# Tuning a minibinder against a RimI-like acetylase

Target, a ribosomal protein S18 acetylase RimI-like enzyme from Pseudomonadota: MNMDIRPARLSDLDALVHLDTVAAHDERRAVQIKGWIEDRFCHVIEVDGDIAAYGVLHHHFFDSGFIEMLMVGEKFRRRRLGLKLVDHFQSICECPKLFTSTNRSNEAMQSLLKEAGFRESGHIDNLDADDPEQVFFWPCKR

Starting minibinder, 66 residues: QTRPARLAELAAENPPDPDADYFLNSRRSQPESLDVLLDEDGELTPYARDLLASGQYVAIERFIRQ

Predicted complex (target, then binder):
């Protein structure tokens, strides 16, 4: 089994759109993915030549790092690929502080972030009804 | 069987996955309709499967309680 994490390329766009379960129901997602690739924020995990997951890291959250997206293909779940992407982003983050967020109801993602050493750092109401966005913080130790 | 009742049945059959390690949707909108959650055959869409696997029951609850 050969696994590689690399920046996404525009030739990956169709595969990422198909991997992303929201894209079928929200035309804005494909536009977002394309923009993330063009801005060089998007990274993919390849497993034996197949795109297995993608993640998005930028440094435009109050001049700090922010993980904007993490998506693992259905066929590649339970292999800890989400955590591998987070670990990768922790290693390449250019800022002393790294943030991300997820819905309070997204227990899976909160568990992953706590395992990766993130700590709760507030929340944002009013983005989704009755489901606050939990903010998480990881201090880059430099 | 109504579509809300079908969704409730499928949600009960698909409990959260405690080993989930695989997705975050920081720009996800909550589903706007049942059509985002159930396909034409009354089966879960991939998006609905993600919501259930991650524990995001809140996102679909209002469609069940009609």
């Amino acid at each position: 089994m050969n696994m590689d994490i690399r920046p996404a390329r525009l030739s990956d766009l169709d595969a990422l759109v198909h991997l992303d379960t929201v894209a079928a129901h929200d035309e804005r997602r494909a536009v977002q993915i394309k923009g993330w690739i063009e801005d060089r924020f998007c990274h993919v995990i390849e497993v034996d030549g197949d795109i297995a997951a993608y993640g998005v890291l930028h440094h435009h959250f109050f001049d700090s790092g922010f993980i904007e997206m993490l998506m693992v293909g259905e066929k590649f779940r339970r292999r800890r690929l989400g955590l591998k992407l987070v670990d990768h982003f922790q290693s390449i983050c250019e800022c002393p502080k790294l943030f991300t967020s997820t819905n309070r109801s997204n227990e899976a993602m909160q568990s992953l972030l706590k395992e990766a050493g993130f700590r709760e750092s507030g929340h944002i109401d009013n983005l989704d009804a009755d489901d606050p966005e939990q903010v998480f913080f990881w201090p880059c130790k430099r | 069987q109504t579509r809300p009742a079908r969704l409730a049945e499928l949600a009960a059959e698909n409990p959260p996955d405690p080993d989930a390690d695989y997705f975050l949707n920081s720009r996800r909108s909550q589903p706007e309709s049942l059509d985002v959650l159930l396909d034409e055959d009354g089966e879960l869409t991939p998006y609905a499967r993600d919501l259930l696997a991650s524990g995001q029951y809140v996102a679909i609850e209002r469609f069940i309680r009609q």

## The site

A long binder loop ran along the target strand spanning E68 to V72, which offered an acidic side chain, nonpolar surface and backbone hydrogen-bonding groups. Around it lay the target's basic R77, R78 and R80, its polar S105 and N106, and its acidic loop at D128 to D131. The binder's second helix rested against target T21 and V22.

All structures and effects here came from computational assessment of the interface, not from experiment. Each design changed the current lead, meaning the best binder so far, initially the starting sequence.

## Design 1: L24F+Q30K

Variant L24F+Q30K was predicted to behave about like the current lead. Binder L24 had touched target M69, L70, T102 and M109 and paired with the L70 backbone, whereas phenylalanine reached only M71. Binder K30 traded a hydrogen bond to the target's A129 backbone for a salt bridge with D131. Gain and loss may have cancelled, and neither change was kept.

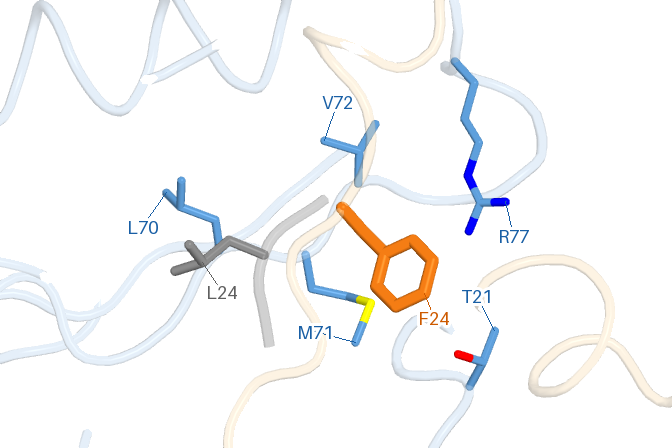
L24F near target L70, M71 and V72, with the old binder overlaid on the new pose, the old side chain gray, the new one orange and target residues blue. Only one of the repeated predictions is pictured each time, with dashes for its possible hydrogen bonds; the discussion ignores those that don't recur across predictions.

## Design 2: D17M+Q56L

Following D17M+Q56L, the complex showed impaired predicted binding. In the binder loop, M17 still touched target R78 but could not form aspartate's salt bridge. Binder L56 put a nonpolar group against polar target N103, S105 and N106, and binder V58 lost target D130. Either change could have been costly, and both were dropped.

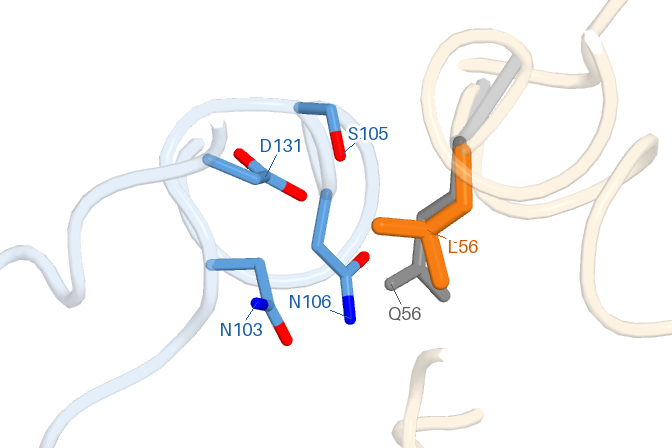
Q56L beside target N103, S105, N106 and D131.

## Design 3: A20S+S26Q+R27V

The computed effect of A20S+S26Q+R27V on affinity was strongly detrimental. No reliable binding arrangement emerged, so the new contacts were unknown. In the current lead, A20 had no stable partner, while S26 hydrogen-bonded to target E68 and R27 paired with its charge. Disturbing that hold was a plausible cause.

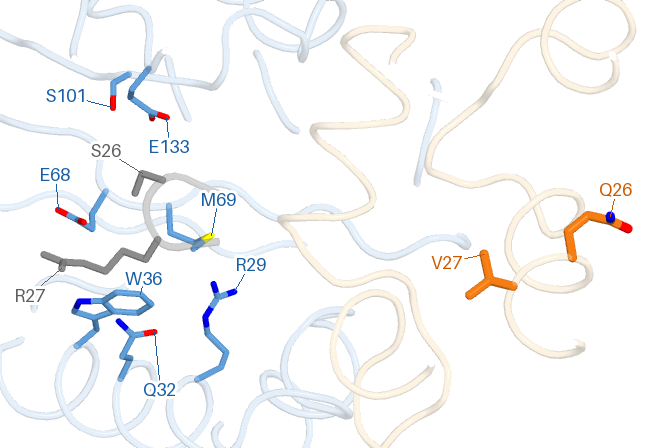
S26Q+R27V, overlaid on the earlier design's pose, near target W36, E68 and M69.

## Design 4: D19S+N25S

When D19S+N25S was applied, binding was expected to persist roughly unchanged. Binder position 19 only grazed target R78 with either side chain. Binder S25 hydrogen-bonded to target N103, replacing asparagine's contacts with R29 and M69. One polar partner seemed able to stand in for another, and the current lead stayed.

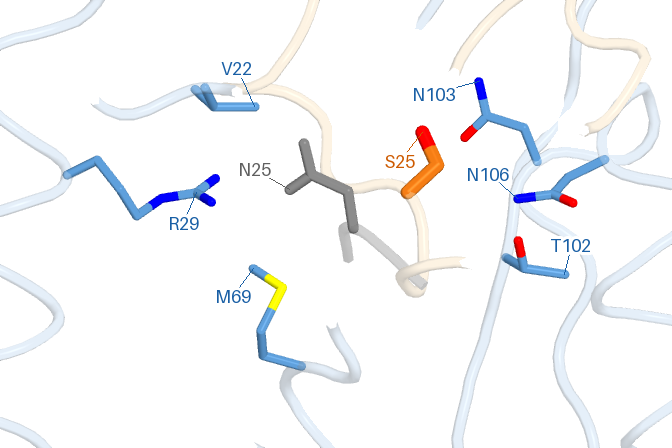
N25S among target R29, M69 and N103.

## Design 5: A20I+D21W+Y22E

With A20I+D21W+Y22E introduced, predicted affinity fell sharply, and the binder could not be placed with confidence. Binder D21 had hydrogen-bonded to the target's R80 backbone, and Y22 had lain against target V72 and R77. Making the small acid bulky and the aromatic ring acidic probably mismatched this patch, though no change was tested alone.

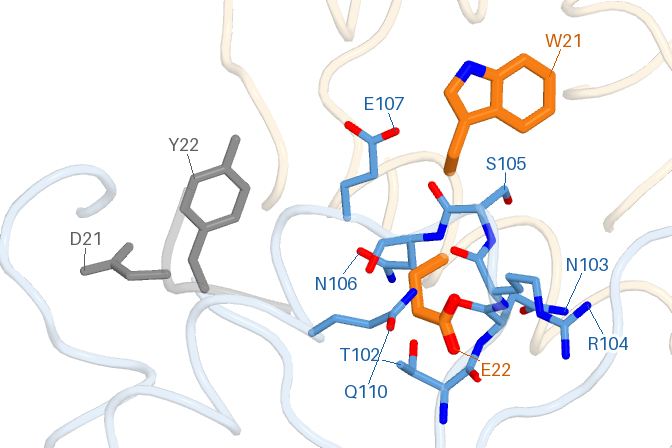
D21W+Y22E, overlaid on the earlier design's pose, with target T102 to E107 and Q110.

## Design 6: L24K+R28G

The L24K+R28G binder was predicted to bind more strongly than the current lead. The contacts did not explain why: binder K24 only brushed target L70, T102 and M109, where leucine had sat firmly, and G28 lost arginine's faint contacts with target R29, N103 and D128. Both changes were carried forward.

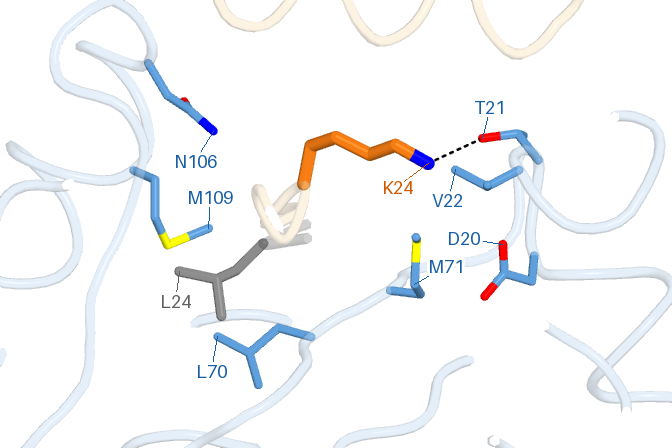
L24K near target L70, M71, N106 and M109.

## Design 7: R27P

Variant R27P behaved as a greatly improved binder in the prediction. Binder position 27 gave up its salt bridge with target E68 and settled against F66 and E133 on the target's strands. Elsewhere, binder D21 exchanged its bonds to the target backbone for a salt bridge with R80 and contact with L112.

Proline restricts the backbone, so it may have held the loop in a favorable shape while its ring met the aromatic surface. The gain belonged to this single change, which joined the current lead.

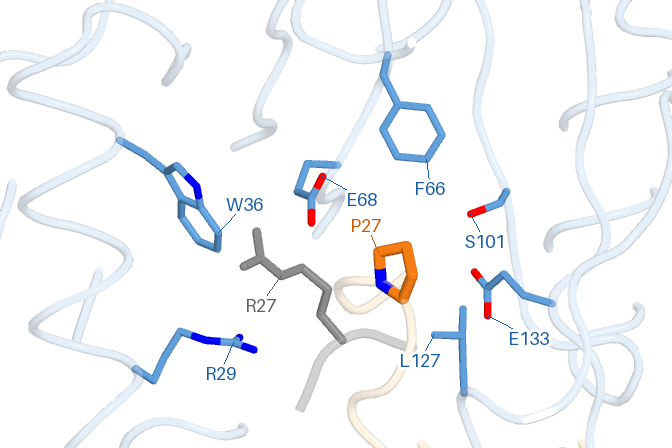
R27P beside target F66, E68 and E133.

## Design 8: K24L+Q56M

Following K24L+Q56M, modelled binding was severely impaired. In the current lead, K24 now hydrogen-bonded to the backbone of target E68 and S101. Leucine kept nonpolar contact with target L70 and M109, but its side chain could not donate such bonds, a likely source of the loss. Binder M56 added contact with target N103, and its share of the effect was unresolved.

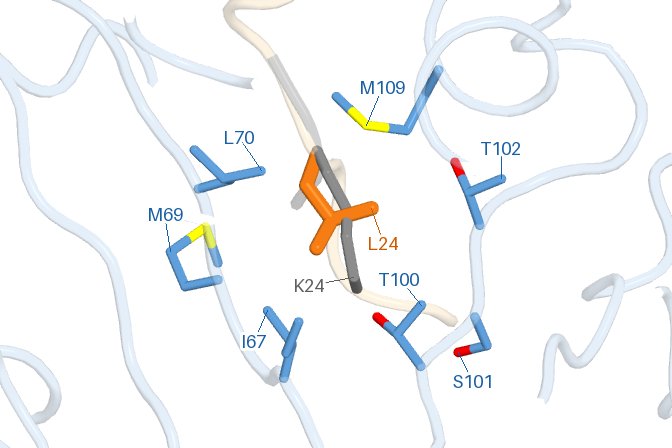
K24L among target M69, L70, S101 and M109.

## Design 9: Y22Q+D50E+Q56K

The predicted effect of Y22Q+D50E+Q56K on affinity was highly detrimental. Binder Y22 had paired with the target's V72 backbone and leaned on R77, but glutamine moved to A108 and M109. In the binder's second helix, E50 retained target T21 and R77, while in the following loop K56 swapped target N106 for N103. Losing the aromatic anchor seemed the likeliest cause.

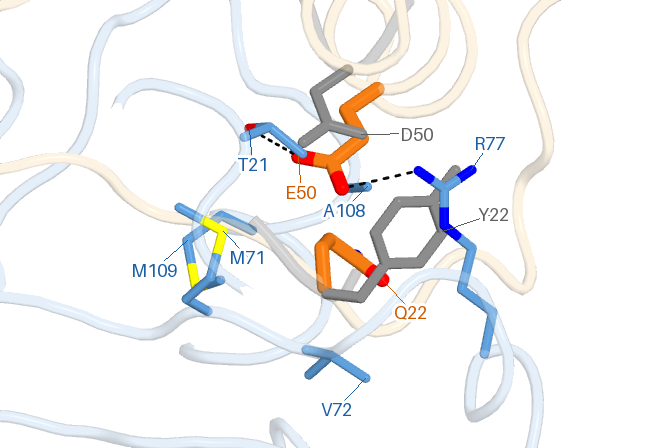
Y22Q+D50E with target T21, V72, R77, A108 and M109.

## Design 10: N25Q+E32Y+T45Y

When N25Q+E32Y+T45Y was applied, binding was expected to weaken greatly, and no trustworthy complex was obtained. Binder N25 had hydrogen-bonded to target R29, E32 had formed a salt bridge with target R28, and T45 had touched target H25. Larger side chains may have crowded this edge, besides removing a complementary charge.

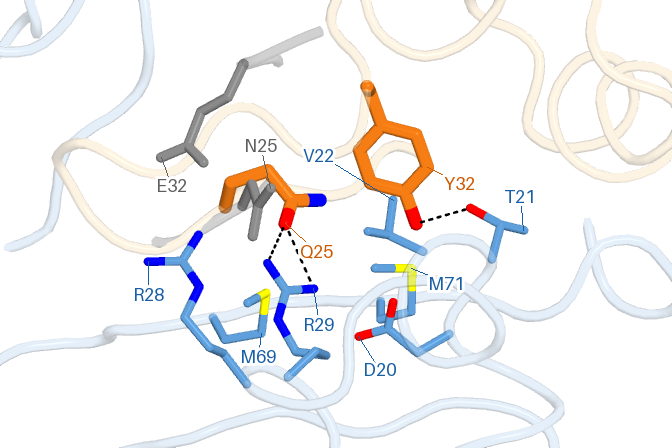
N25Q+E32Y near target V22, R28, R29 and M69.

## Design 11: S26N+E32L

With S26N+E32L introduced, computed affinity fell. Binder N26 kept a hydrogen bond to target E68 and also reached R29 and M69. However, binder L32 had no lasting partner where glutamate had paired with target R28, and binder D21 lost its bridge to target R80. The lost charge pairs apparently outweighed the additions.

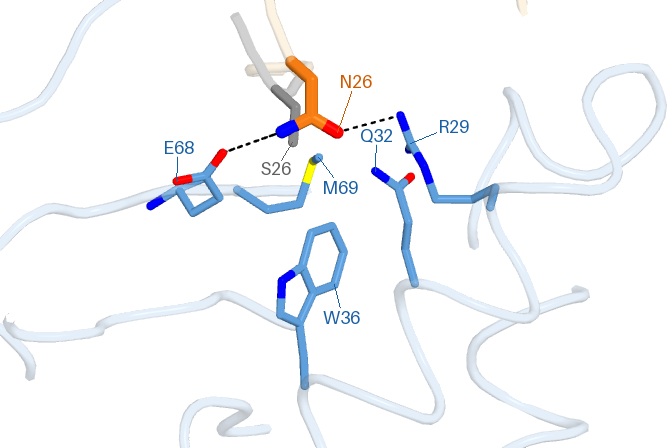
S26N among target R29, W36, E68 and M69.

## Design 12: F23S+Q56H+V58A

The F23S+Q56H+V58A binder was predicted to bind far more weakly than the current lead. Binder S23 still touched target M71 and hydrogen-bonded to the V72 backbone, but binder Y22 lost its own bond there. Binder H56 gained hydrogen bonds to target N103, S105 and D131, while A58 lost target D130. The new polar bonds may not have repaid the smaller nonpolar surface at binder positions 23 and 58.

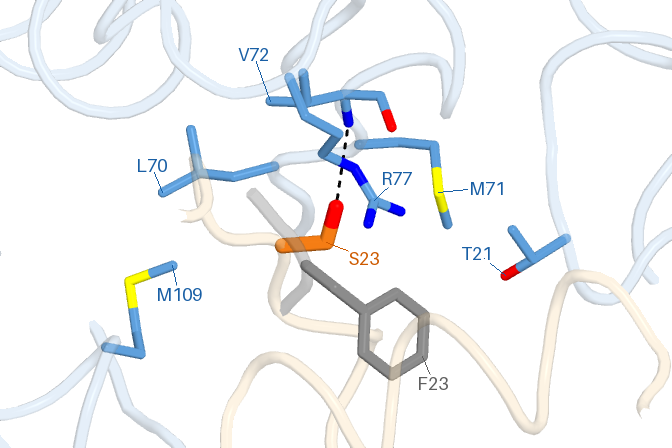
F23S beside target L70, M71 and V72.

## Design 13: D19N+K24F+N25E

Variant D19N+K24F+N25E was modelled as a badly compromised binder. Binder N19 lost the salt bridge that aspartate by then made with target R78. Binder F24 occupied lysine's site without its bonds to the backbone of target E68 and S101, again suggesting that filling this space was insufficient. A new salt bridge from binder E25 to target R29 did not rescue the design.

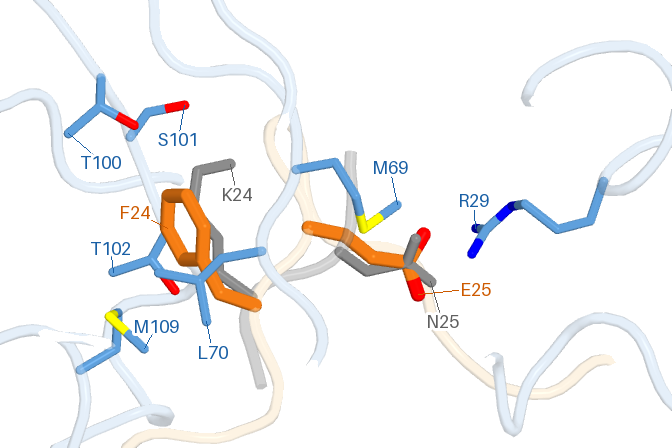
K24F+N25E with target R29, M69, L70, S101 and M109.

## Design 14: Y22W+S26P+Q30R

Following Y22W+S26P+Q30R, the complex showed improved predicted binding. Binder W22 kept tyrosine's contacts with target V72 and R77 and extended to R78, consistent with the way broad aromatic rings stack against arginine. Binder P26 gave up a hydrogen bond to target E68 but nestled against W36, E68 and M69. Binder R30 replaced glutamine's hydrogen bonds with a salt bridge to target D128.

Binder K24 also gained a bond to the target's I67 backbone. All three changes entered the current lead, with their separate contributions unknown.

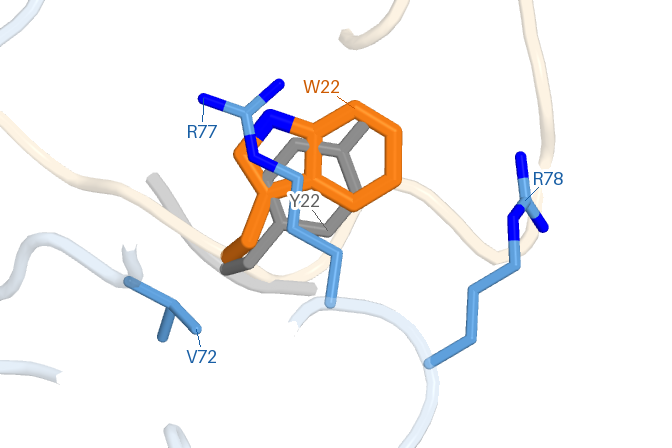
Y22W against target V72, R77 and R78.

## Design 15: F23W+Y47F+D50I

The expected effect of F23W+Y47F+D50I on affinity was strongly detrimental. Binder W23 kept target M71 and N106, and F47 kept target V22. The clearest difference was at binder position 50, where isoleucine lost aspartate's hydrogen bond to target T21 and salt bridge with R77. That probably loosened the helix's hold, although tryptophan's bulk could also have mattered.

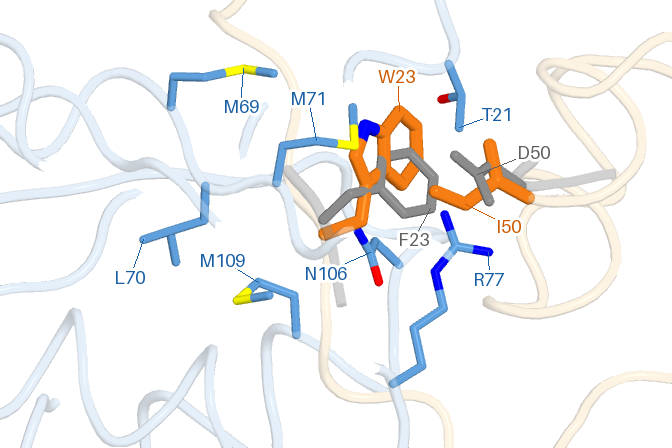
F23W+D50I near target T21, M71, R77 and N106.

## Design 16: K24Y+P27R+V36D

When K24Y+P27R+V36D was applied, the hold on the target was predicted to weaken greatly. The binder shifted, and its Y24 left lysine's site for target V22 and M71. Binder R27 formed salt bridges with target E68 and E133, and D36 hydrogen-bonded to target H25. These attractive contacts seemingly could not replace the lysine anchor and the proline's restraint.

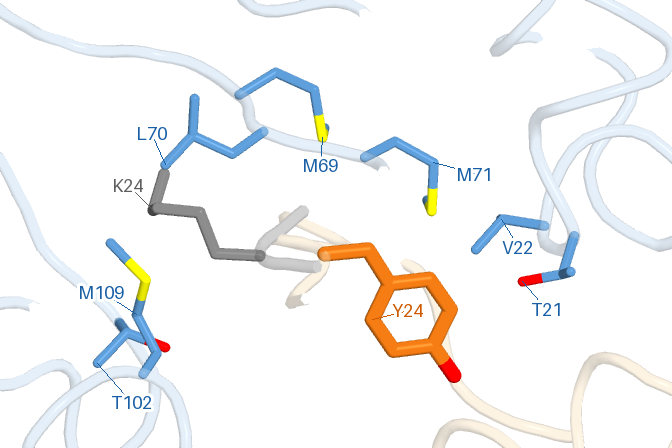
K24Y with target V22, L70, M71 and M109.

## Design 17: W22I

With W22I introduced, modelled affinity fell steeply. Binder I22 turned to target A108, M109 and L112, abandoning V72, R77 and R78 along with the backbone pairing. Binder D21 also lost its bridge to target R80. Glutamine had moved similarly in design 9, and this isolated change suggested that the position needed an aromatic ring, with hydrophobicity alone being insufficient.

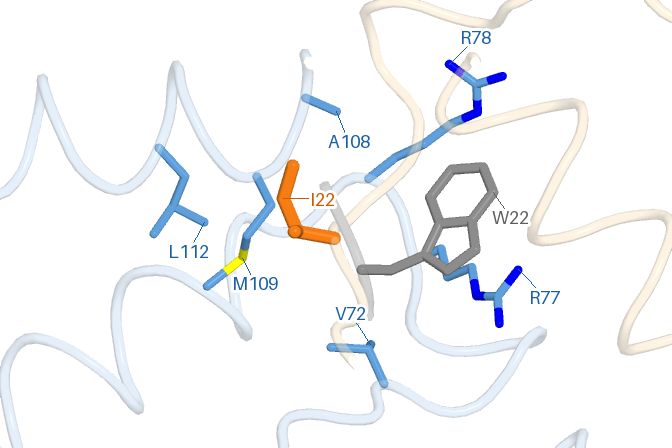
W22I with target V72, R77, R78, A108, M109 and L112.

## Design 18: W22Y+K24L+P26E

The W22Y+K24L+P26E binder was computed to bind much more weakly than the current lead. Binder Y22 no longer reached target R78, and L24 lost the bonds to the backbone of target I67, E68 and S101. Binder E26 hydrogen-bonded to target Q32 but brought negative charge close to target E68. Each could have contributed, and none was kept.

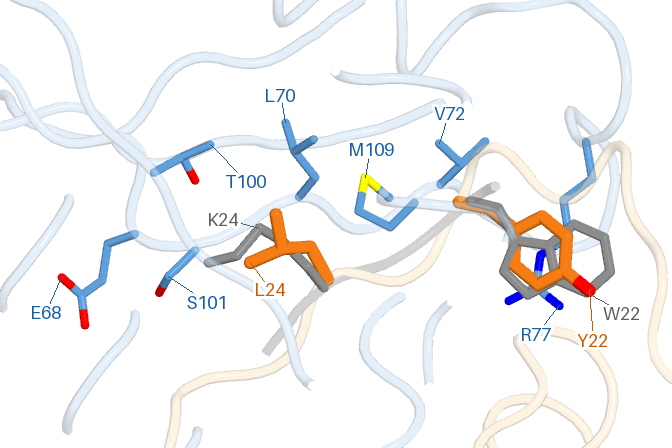
K24L+W22Y among target E68, L70, V72, R77 and S101.

## The resulting binder

Design 14 was the best overall, carrying Y22W+L24K+S26P+R27P+R28G+Q30R. Its interface was modelled with confidence, and its predicted binding was far better than that of the start.

Final sequence: QTRPARLAELAAENPPDPDADWFKNPPGSRPESLDVLLDEDGELTPYARDLLASGQYVAIERFIRQ

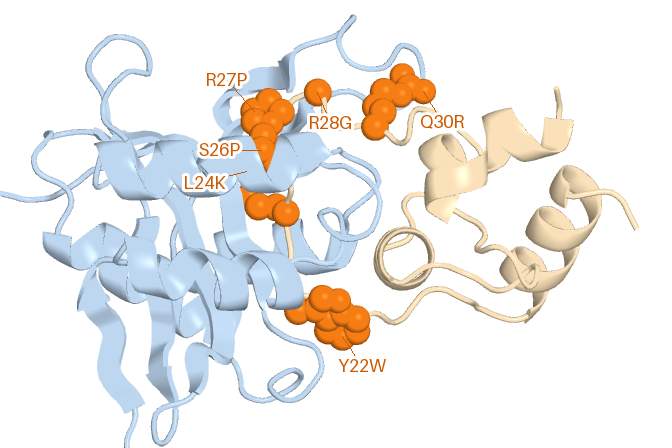
The whole final complex, with the target pale blue, the binder pale orange and side chains that differ from the start as orange spheres.

## What this target wanted

The predictions favored a binder loop fitted closely along the target strand, with binder positions 22 to 27 at its core. Position 22 suited an aromatic ring, tryptophan in the best design, against target V72, R77 and R78. Position 24 suited lysine, whose long chain and terminal amine could combine nonpolar contact with bonds to the backbone of target I67, E68 and S101. Proline was favored at 27, beside target F66, and possibly at 26, beside target W36. Only R27P and W22I were tested alone, so the other preferences were less certain.

Around that core, the favored binder kept F23 on target M71 and matched the local charges. Binder D17, D21, E32 and D50 faced target R78, R80, R28 and R77 respectively, and binder R30 faced target D128.

The predictions argued against making those binder acids nonpolar, removing the ring at 22, exchanging K24 for a hydrophobic or aromatic residue, or placing an acid beside target E68. Extra hydrogen bonds or salt bridges elsewhere did not rescue designs that gave up the core anchors.